# Shaping a nanobody interface through side-chain replacements

The target was a gamma-butyrobetaine hydroxylase-like N-terminal domain-containing protein from Pseudomonadota, and the binder was a nanobody. All structures and binding outcomes here came from computation, not experiment.

Target sequence: MISPTEIVLDHPARTLTLSWPDGHTQRIGYAQLRVDCPCAECRKIRLDGGRVDARPDLTLDSLEAAGYGIRAVFGDGHARGIYPWPYLADMTARP

Starting nanobody: EVQLVESGGGLVQAGGSLRLSCVASGILTDDTALAWYRQPPGNERDWVATIYRSWIKYADSVKGRFTVSRDNAKNTLYLQMNSLEPEDTATYYCWDIFDDIWGQGTLVTVSS

Numbering runs sequentially along each chain, not by an antibody scheme.

The starting design sat on the target mainly through two loops. In CDR2, Tyr52 and Trp55 lay against target Pro86, Lys57 hydrogen-bonded to target Ser3, and Arg53 formed a salt bridge with target Asp90. In CDR3, Phe98 nestled against target Pro38, Pro84 and Tyr87, while Asp99 paired with target Arg43. Framework Trp47 covered target Gly67 and Tyr68.

Each candidate carried replacements in the nanobody and was compared with the template, the best design up to that point.

## Candidate 1

Isoleucine 56 to serine in CDR2 accompanied aspartate 100 to glutamate in CDR3. Ile56 had grazed target Ile2, and Asp100 had rested on target Ile82. Predicted binding was greatly improved, and this became the template.

Ser56 made no lasting contact, but Glu100 formed a salt bridge with target Arg80, probably thanks to its extra methylene. Framework Tyr37 also gained a hydrogen bond to target Tyr68. Neither replacement could be credited alone.

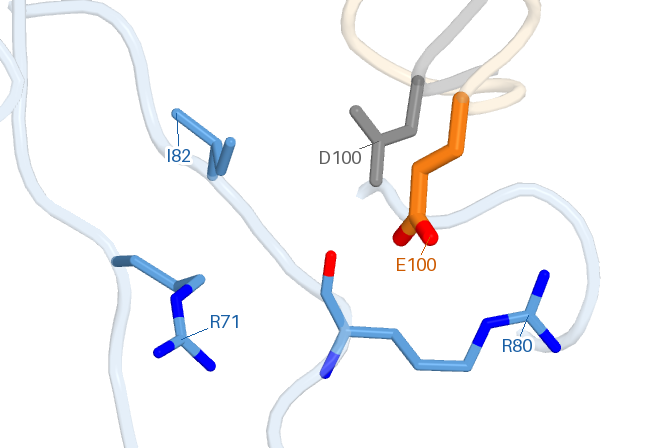
Aspartate 100 to glutamate beside target Arg71, Arg80 and Ile82, with the old side chain gray, the new one orange and target residues blue. Only one of the repeated predictions is pictured each time, with dashes for its possible hydrogen bonds; the discussion ignores those that don't recur across predictions.

## Candidate 2

The replacements were tyrosine 52 to arginine and isoleucine 97 to leucine. Tyr52 had contacted target Pro84, Pro86 and Tyr87, and Ile97, in CDR3, target Tyr68 and Ile82. The pair was predicted to weaken binding sharply.

No reliable binding arrangement emerged. A flexible, charged arginine may have been a poor substitute for a ring lying against prolines.

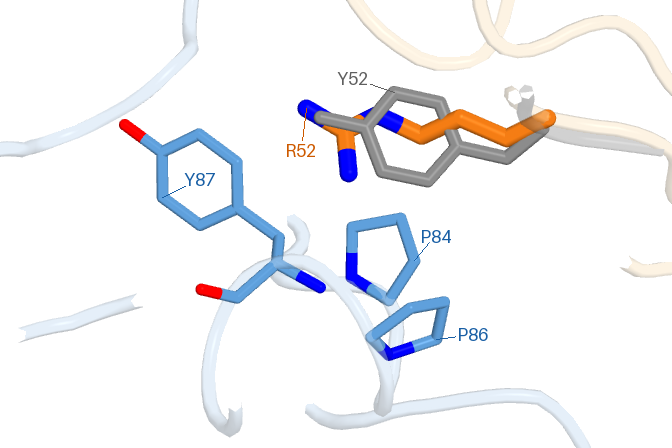
Tyrosine 52 to arginine near target Pro84, Pro86 and Tyr87, with the variant overlaid on the earlier pose.

## Candidate 3

Threonine 50 to tyrosine joined tyrosine 52 to phenylalanine in CDR2. Thr50 had touched target Tyr68, and Tyr52 the patch around target Pro86. Predicted binding was greatly reduced.

The binder's placement was uncertain. A large ring at 50 might have crowded target Tyr68, or the lost hydroxyl at 52 might have mattered.

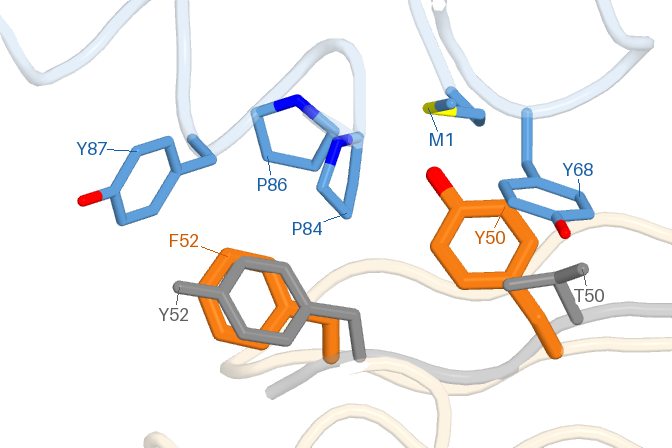
Threonine 50 to tyrosine and tyrosine 52 to phenylalanine, with target Met1, Tyr68, Pro84, Pro86 and Tyr87.

## Candidate 4

Phenylalanine 98 to valine came with aspartate 99 to leucine. Phe98 had lain against target Pro38, Arg43 and Pro84, with a main-chain hydrogen bond to target Ala40; Asp99 had paired with target Arg43. Predicted binding was severely reduced.

No dependable complex was modelled. Valine was probably too small to fill the ring's place, and leucine could not form a salt bridge.

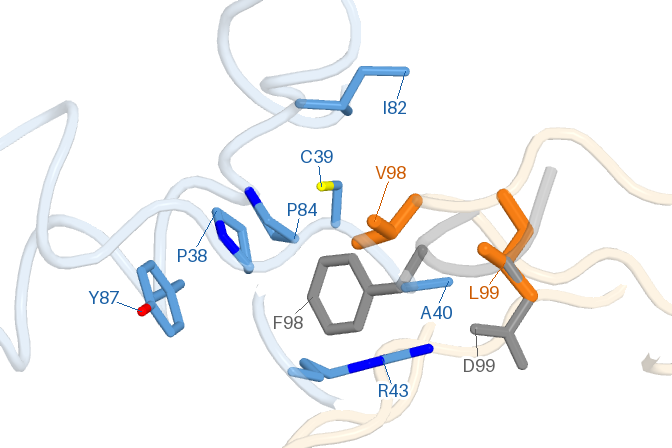
Phenylalanine 98 to valine and aspartate 99 to leucine, with target Pro38, Ala40, Arg43 and Pro84.

## Candidate 5

This candidate combined tryptophan 55 to glutamine with aspartate 99 to glutamate. In the template, Trp55 had touched target Met1, Tyr68, Trp85 and Pro86, and Asp99 target Arg43. Predicted binding was improved, and both replacements were carried forward.

Glu99 kept the salt bridge. Gln55 stayed against target Met1 and Pro86 and hydrogen-bonded to the backbone of target Ile2. Binder Ser56 gained a main-chain hydrogen bond with target Met1, while Lys57 traded hydrogen bonds for packing on target Met1 and Trp85. The slimmer glutamine may have let CDR2 settle against the target's N-terminus.

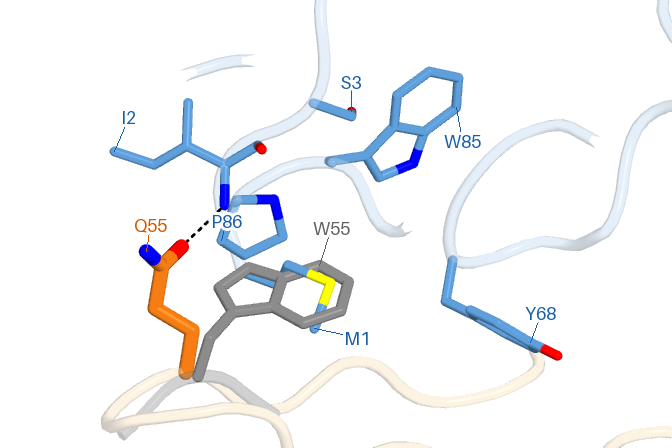
Tryptophan 55 to glutamine, with target Met1, Ile2, Tyr68, Trp85 and Pro86.

## Candidate 6

Threonine 50 to valine was paired with arginine 53 to isoleucine. The old residues had touched target Tyr68 and Asp90, respectively. Predicted binding was essentially unchanged, so the template stayed.

Val50 contacted target Met1 and Tyr68, while Ile53 found no stable partner. Either the lost salt bridge contributed little or the added packing offset it.

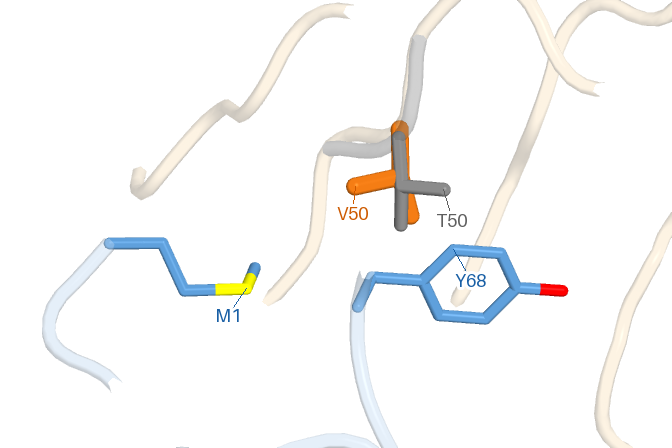
Threonine 50 to valine, with target Met1 and Tyr68.

## Candidate 7

Here the replacements were phenylalanine 98 to tyrosine and glutamate 100 to arginine. Phe98 had sat among target Pro38, Arg43 and Pro84; Glu100 had paired with target Arg80 and hydrogen-bonded to the backbone of target Ala40. Together they were predicted to weaken binding greatly.

The complex could not be modelled with confidence. Arg100 might have repelled target Arg80, and the added hydroxyl might have lacked room.

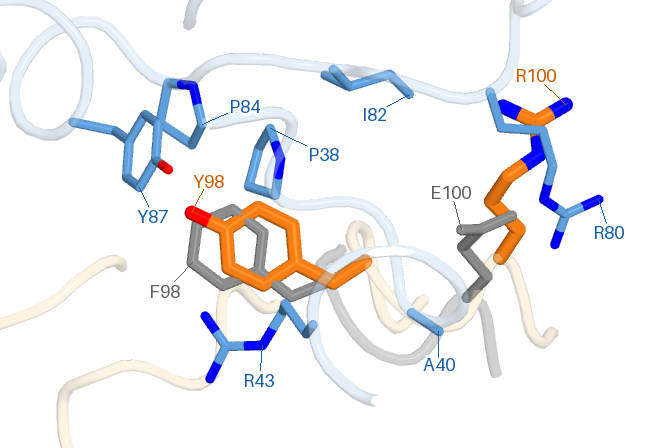
Phenylalanine 98 to tyrosine and glutamate 100 to arginine, with target Pro38, Arg43, Arg80 and Pro84.

## Candidate 8

Phenylalanine 98 to tyrosine was next combined with glutamate 99 to proline. Both old residues had contacted target Arg43. Predicted binding was sharply reduced.

The binder's position was again unresolved. Proline restricts the backbone and may have disturbed the neighbouring main-chain bond to target Ala40, although tyrosine was also suspect.

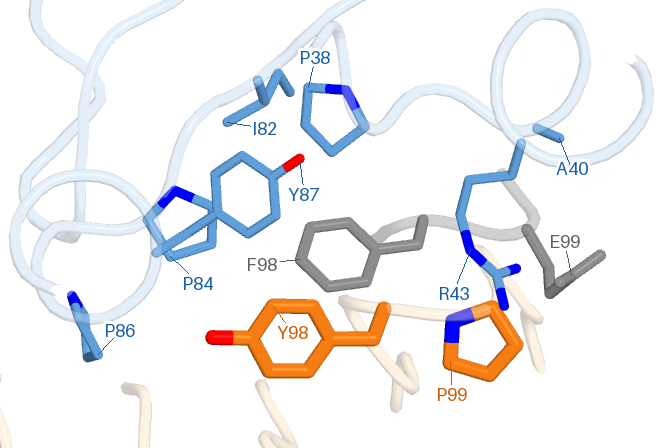
Phenylalanine 98 to tyrosine and glutamate 99 to proline, with target Pro38, Ala40, Arg43 and Pro84.

## Candidate 9

Glutamine 55 to tryptophan accompanied lysine 57 to glycine. Gln55 had engaged target Met1, Ile2 and Pro86, and Lys57 target Met1, Gly67, Tyr68 and Trp85. The combination was predicted to weaken binding.

Trp55 regained its earlier contacts, Gly57 only brushed target Met1, and binder Ser56 lost its main-chain bond. The hold on the target's N-terminus had apparently loosened.

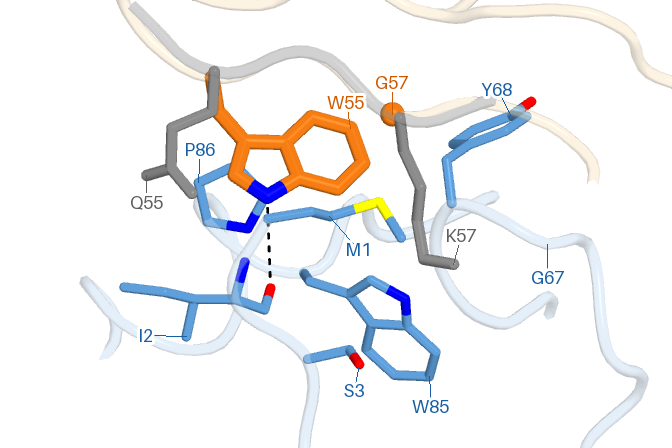
Glutamine 55 to tryptophan and lysine 57 to glycine, with target Met1, Ile2, Tyr68, Trp85 and Pro86.

## Candidate 10

Serine 56 to leucine came with glutamate 99 to phenylalanine. Ser56 had hydrogen-bonded to target Met1, and Glu99 had paired with target Arg43. Predicted binding was reduced.

Leu56 preserved the bond, which involved only backbone atoms. Phe99 hardly reached target Ala40, and binder Ile97 left target Ile82, suggesting that a bulky, nonpolar ring at 99 unsettled CDR3.

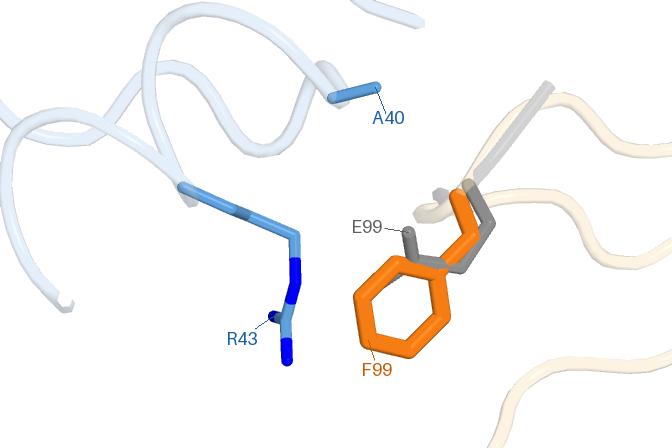
Glutamate 99 to phenylalanine, with target Ala40 and Arg43.

## Candidate 11

Glutamate 99 to aspartate and glutamate 100 to aspartate shortened both CDR3 acids. They had paired with target Arg43 and Arg80, respectively. This was predicted to weaken binding.

Asp99 retained its salt bridge, but Asp100 had no persistent contact. With charge conserved, the likely cause was insufficient reach at 100.

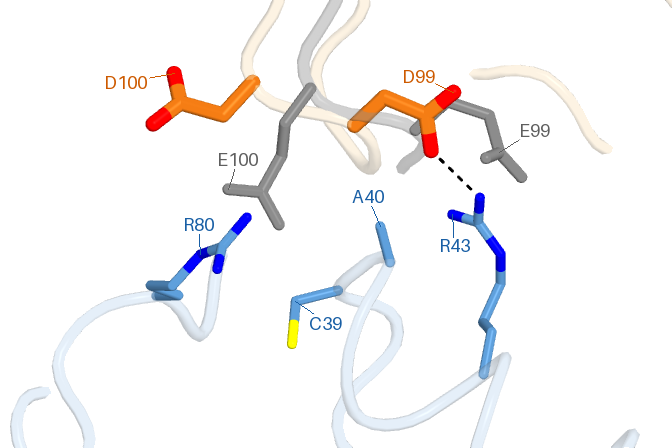
Glutamates 99 and 100 to aspartate, with target Ala40, Arg43 and Arg80.

## Candidate 12

Lysine 57 to methionine joined phenylalanine 98 to tyrosine. Lys57 had spanned target Met1, Gly67, Tyr68 and Trp85, and Phe98 target Pro38, Arg43 and Pro84. Predicted binding was greatly reduced.

Tyr98 kept the old contacts, while Met57 lay on target Tyr68 and Pro86. Binder Gln55 and Ser56 both lost target Met1, and Glu100 lost its bond to target Ala40. These losses may have contributed, but the contacts revealed no fault in Tyr98 itself.

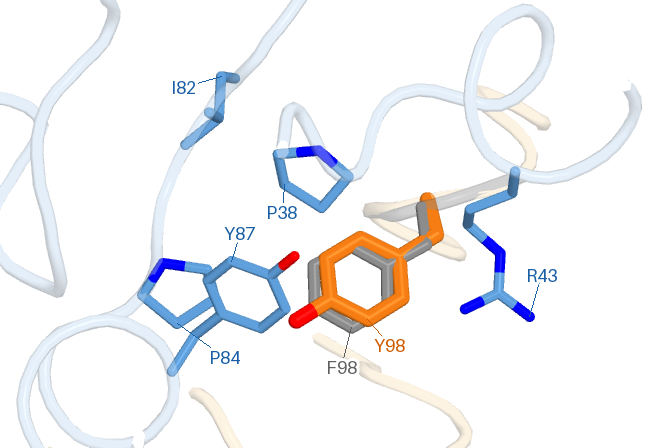
Phenylalanine 98 to tyrosine, with target Pro38, Arg43, Ile82, Pro84 and Tyr87.

## Candidate 13

Lysine 57 to arginine was tried with phenylalanine 98 to tyrosine. The old residues had lain by target Met1 and Trp85, and by target Pro38 and Pro84, respectively. The pair was predicted to weaken binding severely.

No trustworthy pose resulted, although the charge at 57 was preserved. Tyr98 had now accompanied large predicted losses with four different partners, implicating its hydroxyl without isolating it.

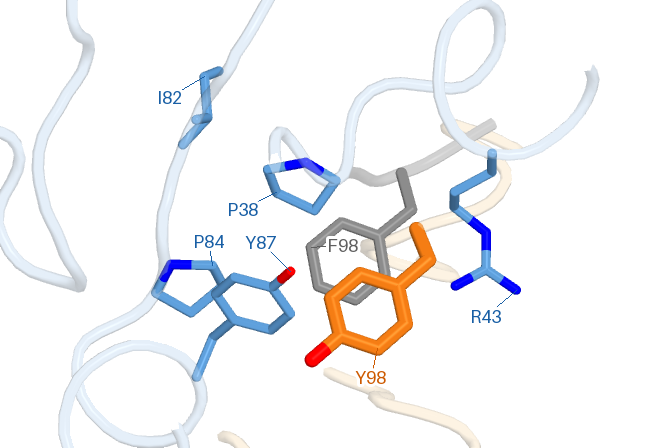
Phenylalanine 98 to tyrosine among target Pro38, Arg43, Pro84 and Tyr87.

## Candidate 14

Threonine 50 to alanine accompanied glutamate 100 to leucine. Thr50 had touched target Tyr68, and Glu100 target Ala40 and Arg80. Predicted binding was improved, making this the template.

Ala50 still met target Tyr68, which binder Tyr37 now also packed against. Leu100 lay on target Arg80 and Ile82, and binder Glu99 now rested on target Ala40 without its salt bridge. Arginine has a nonpolar stem, so hydrophobic packing plausibly substituted for charge pairing at 100, though Ala50 may have contributed.

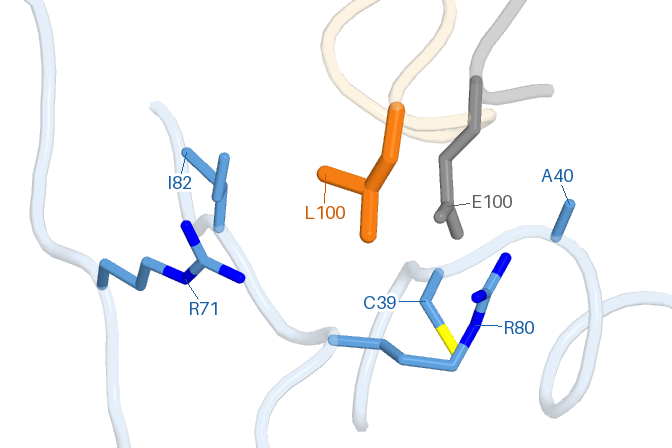
Glutamate 100 to leucine, with target Ala40, Arg71, Arg80 and Ile82.

## Candidate 15

The replacements were phenylalanine 98 to glutamine and glutamate 99 to isoleucine. Phe98 had packed against target Pro38, Arg43 and Pro84, and Glu99 against target Ala40. Predicted binding was greatly reduced.

Gln98 touched target Ala40 and hydrogen-bonded to target Arg43 but lost both prolines, and Ile99 made no consistent contact. Binder Tyr37 also left target Tyr68. One hydrogen bond apparently could not replace the ring's packing.

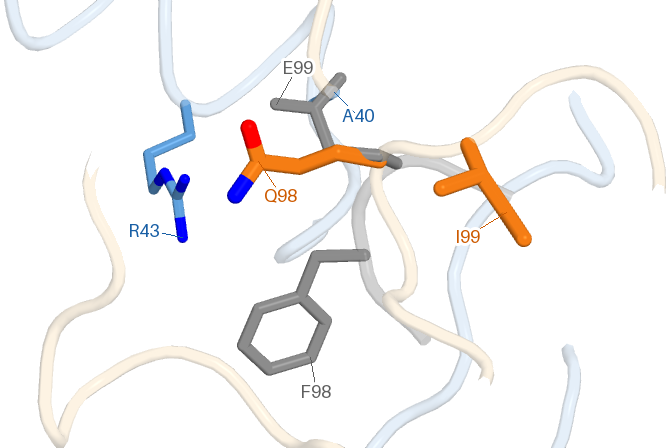
Phenylalanine 98 to glutamine and glutamate 99 to isoleucine near target Ala40 and Arg43, with the old binder overlaid on the new pose.

## Candidate 16

Glutamine 55 to glutamate came with glutamate 99 to glutamine. Gln55 had touched target Met1 and Pro86, and Glu99 target Ala40. Predicted binding was about the same, and the template was retained.

Both new residues kept those contacts, suggesting that shape mattered more than charge at these positions.

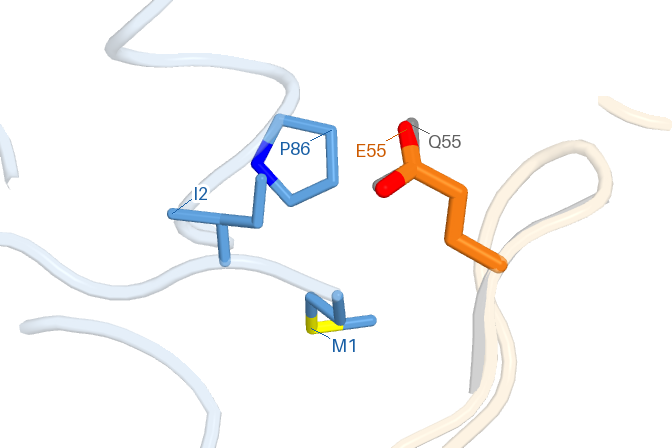
Glutamine 55 to glutamate, with target Met1, Ile2 and Pro86.

## What the target wants from a binder

Candidate 14 was the best design, with a confidently modelled interface and predicted binding greatly improved over the start. It carried Ala50, Gln55, Ser56, Glu99 and Leu100.

Final nanobody: EVQLVESGGGLVQAGGSLRLSCVASGILTDDTALAWYRQPPGNERDWVAAIYRSQSKYADSVKGRFTVSRDNAKNTLYLQMNSLEPEDTATYYCWDIFELIWGQGTLVTVSS

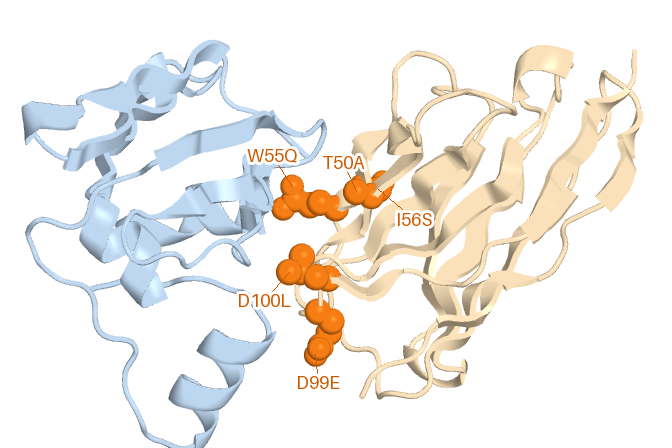
The final complex, with the target pale blue, the binder pale orange and side chains differing from the start as orange spheres.

Replacements always came in pairs, so single-position preferences remained inferences. The predictions favored keeping two aromatic anchors: binder Phe98 against target Pro38, Arg43 and Pro84, and binder Tyr52 against target Pro84, Pro86 and Tyr87. Around target Tyr68, they favored a small residue at binder position 50, alongside Tyr37, Trp47 and Ile97.

At the target's N-terminus, the predictions favored glutamine or glutamate at binder position 55, with Lys57 retained and the backbone of 56 bonded to target Met1. In CDR3, they favored glutamate or glutamine at 99, and leucine or glutamate at 100 to reach target Arg80. No individual salt bridge appeared indispensable.

The predictions argued against replacing either anchor, even conservatively, and against a large ring at 50, proline or hydrophobic residues at 99, and aspartate or arginine at 100.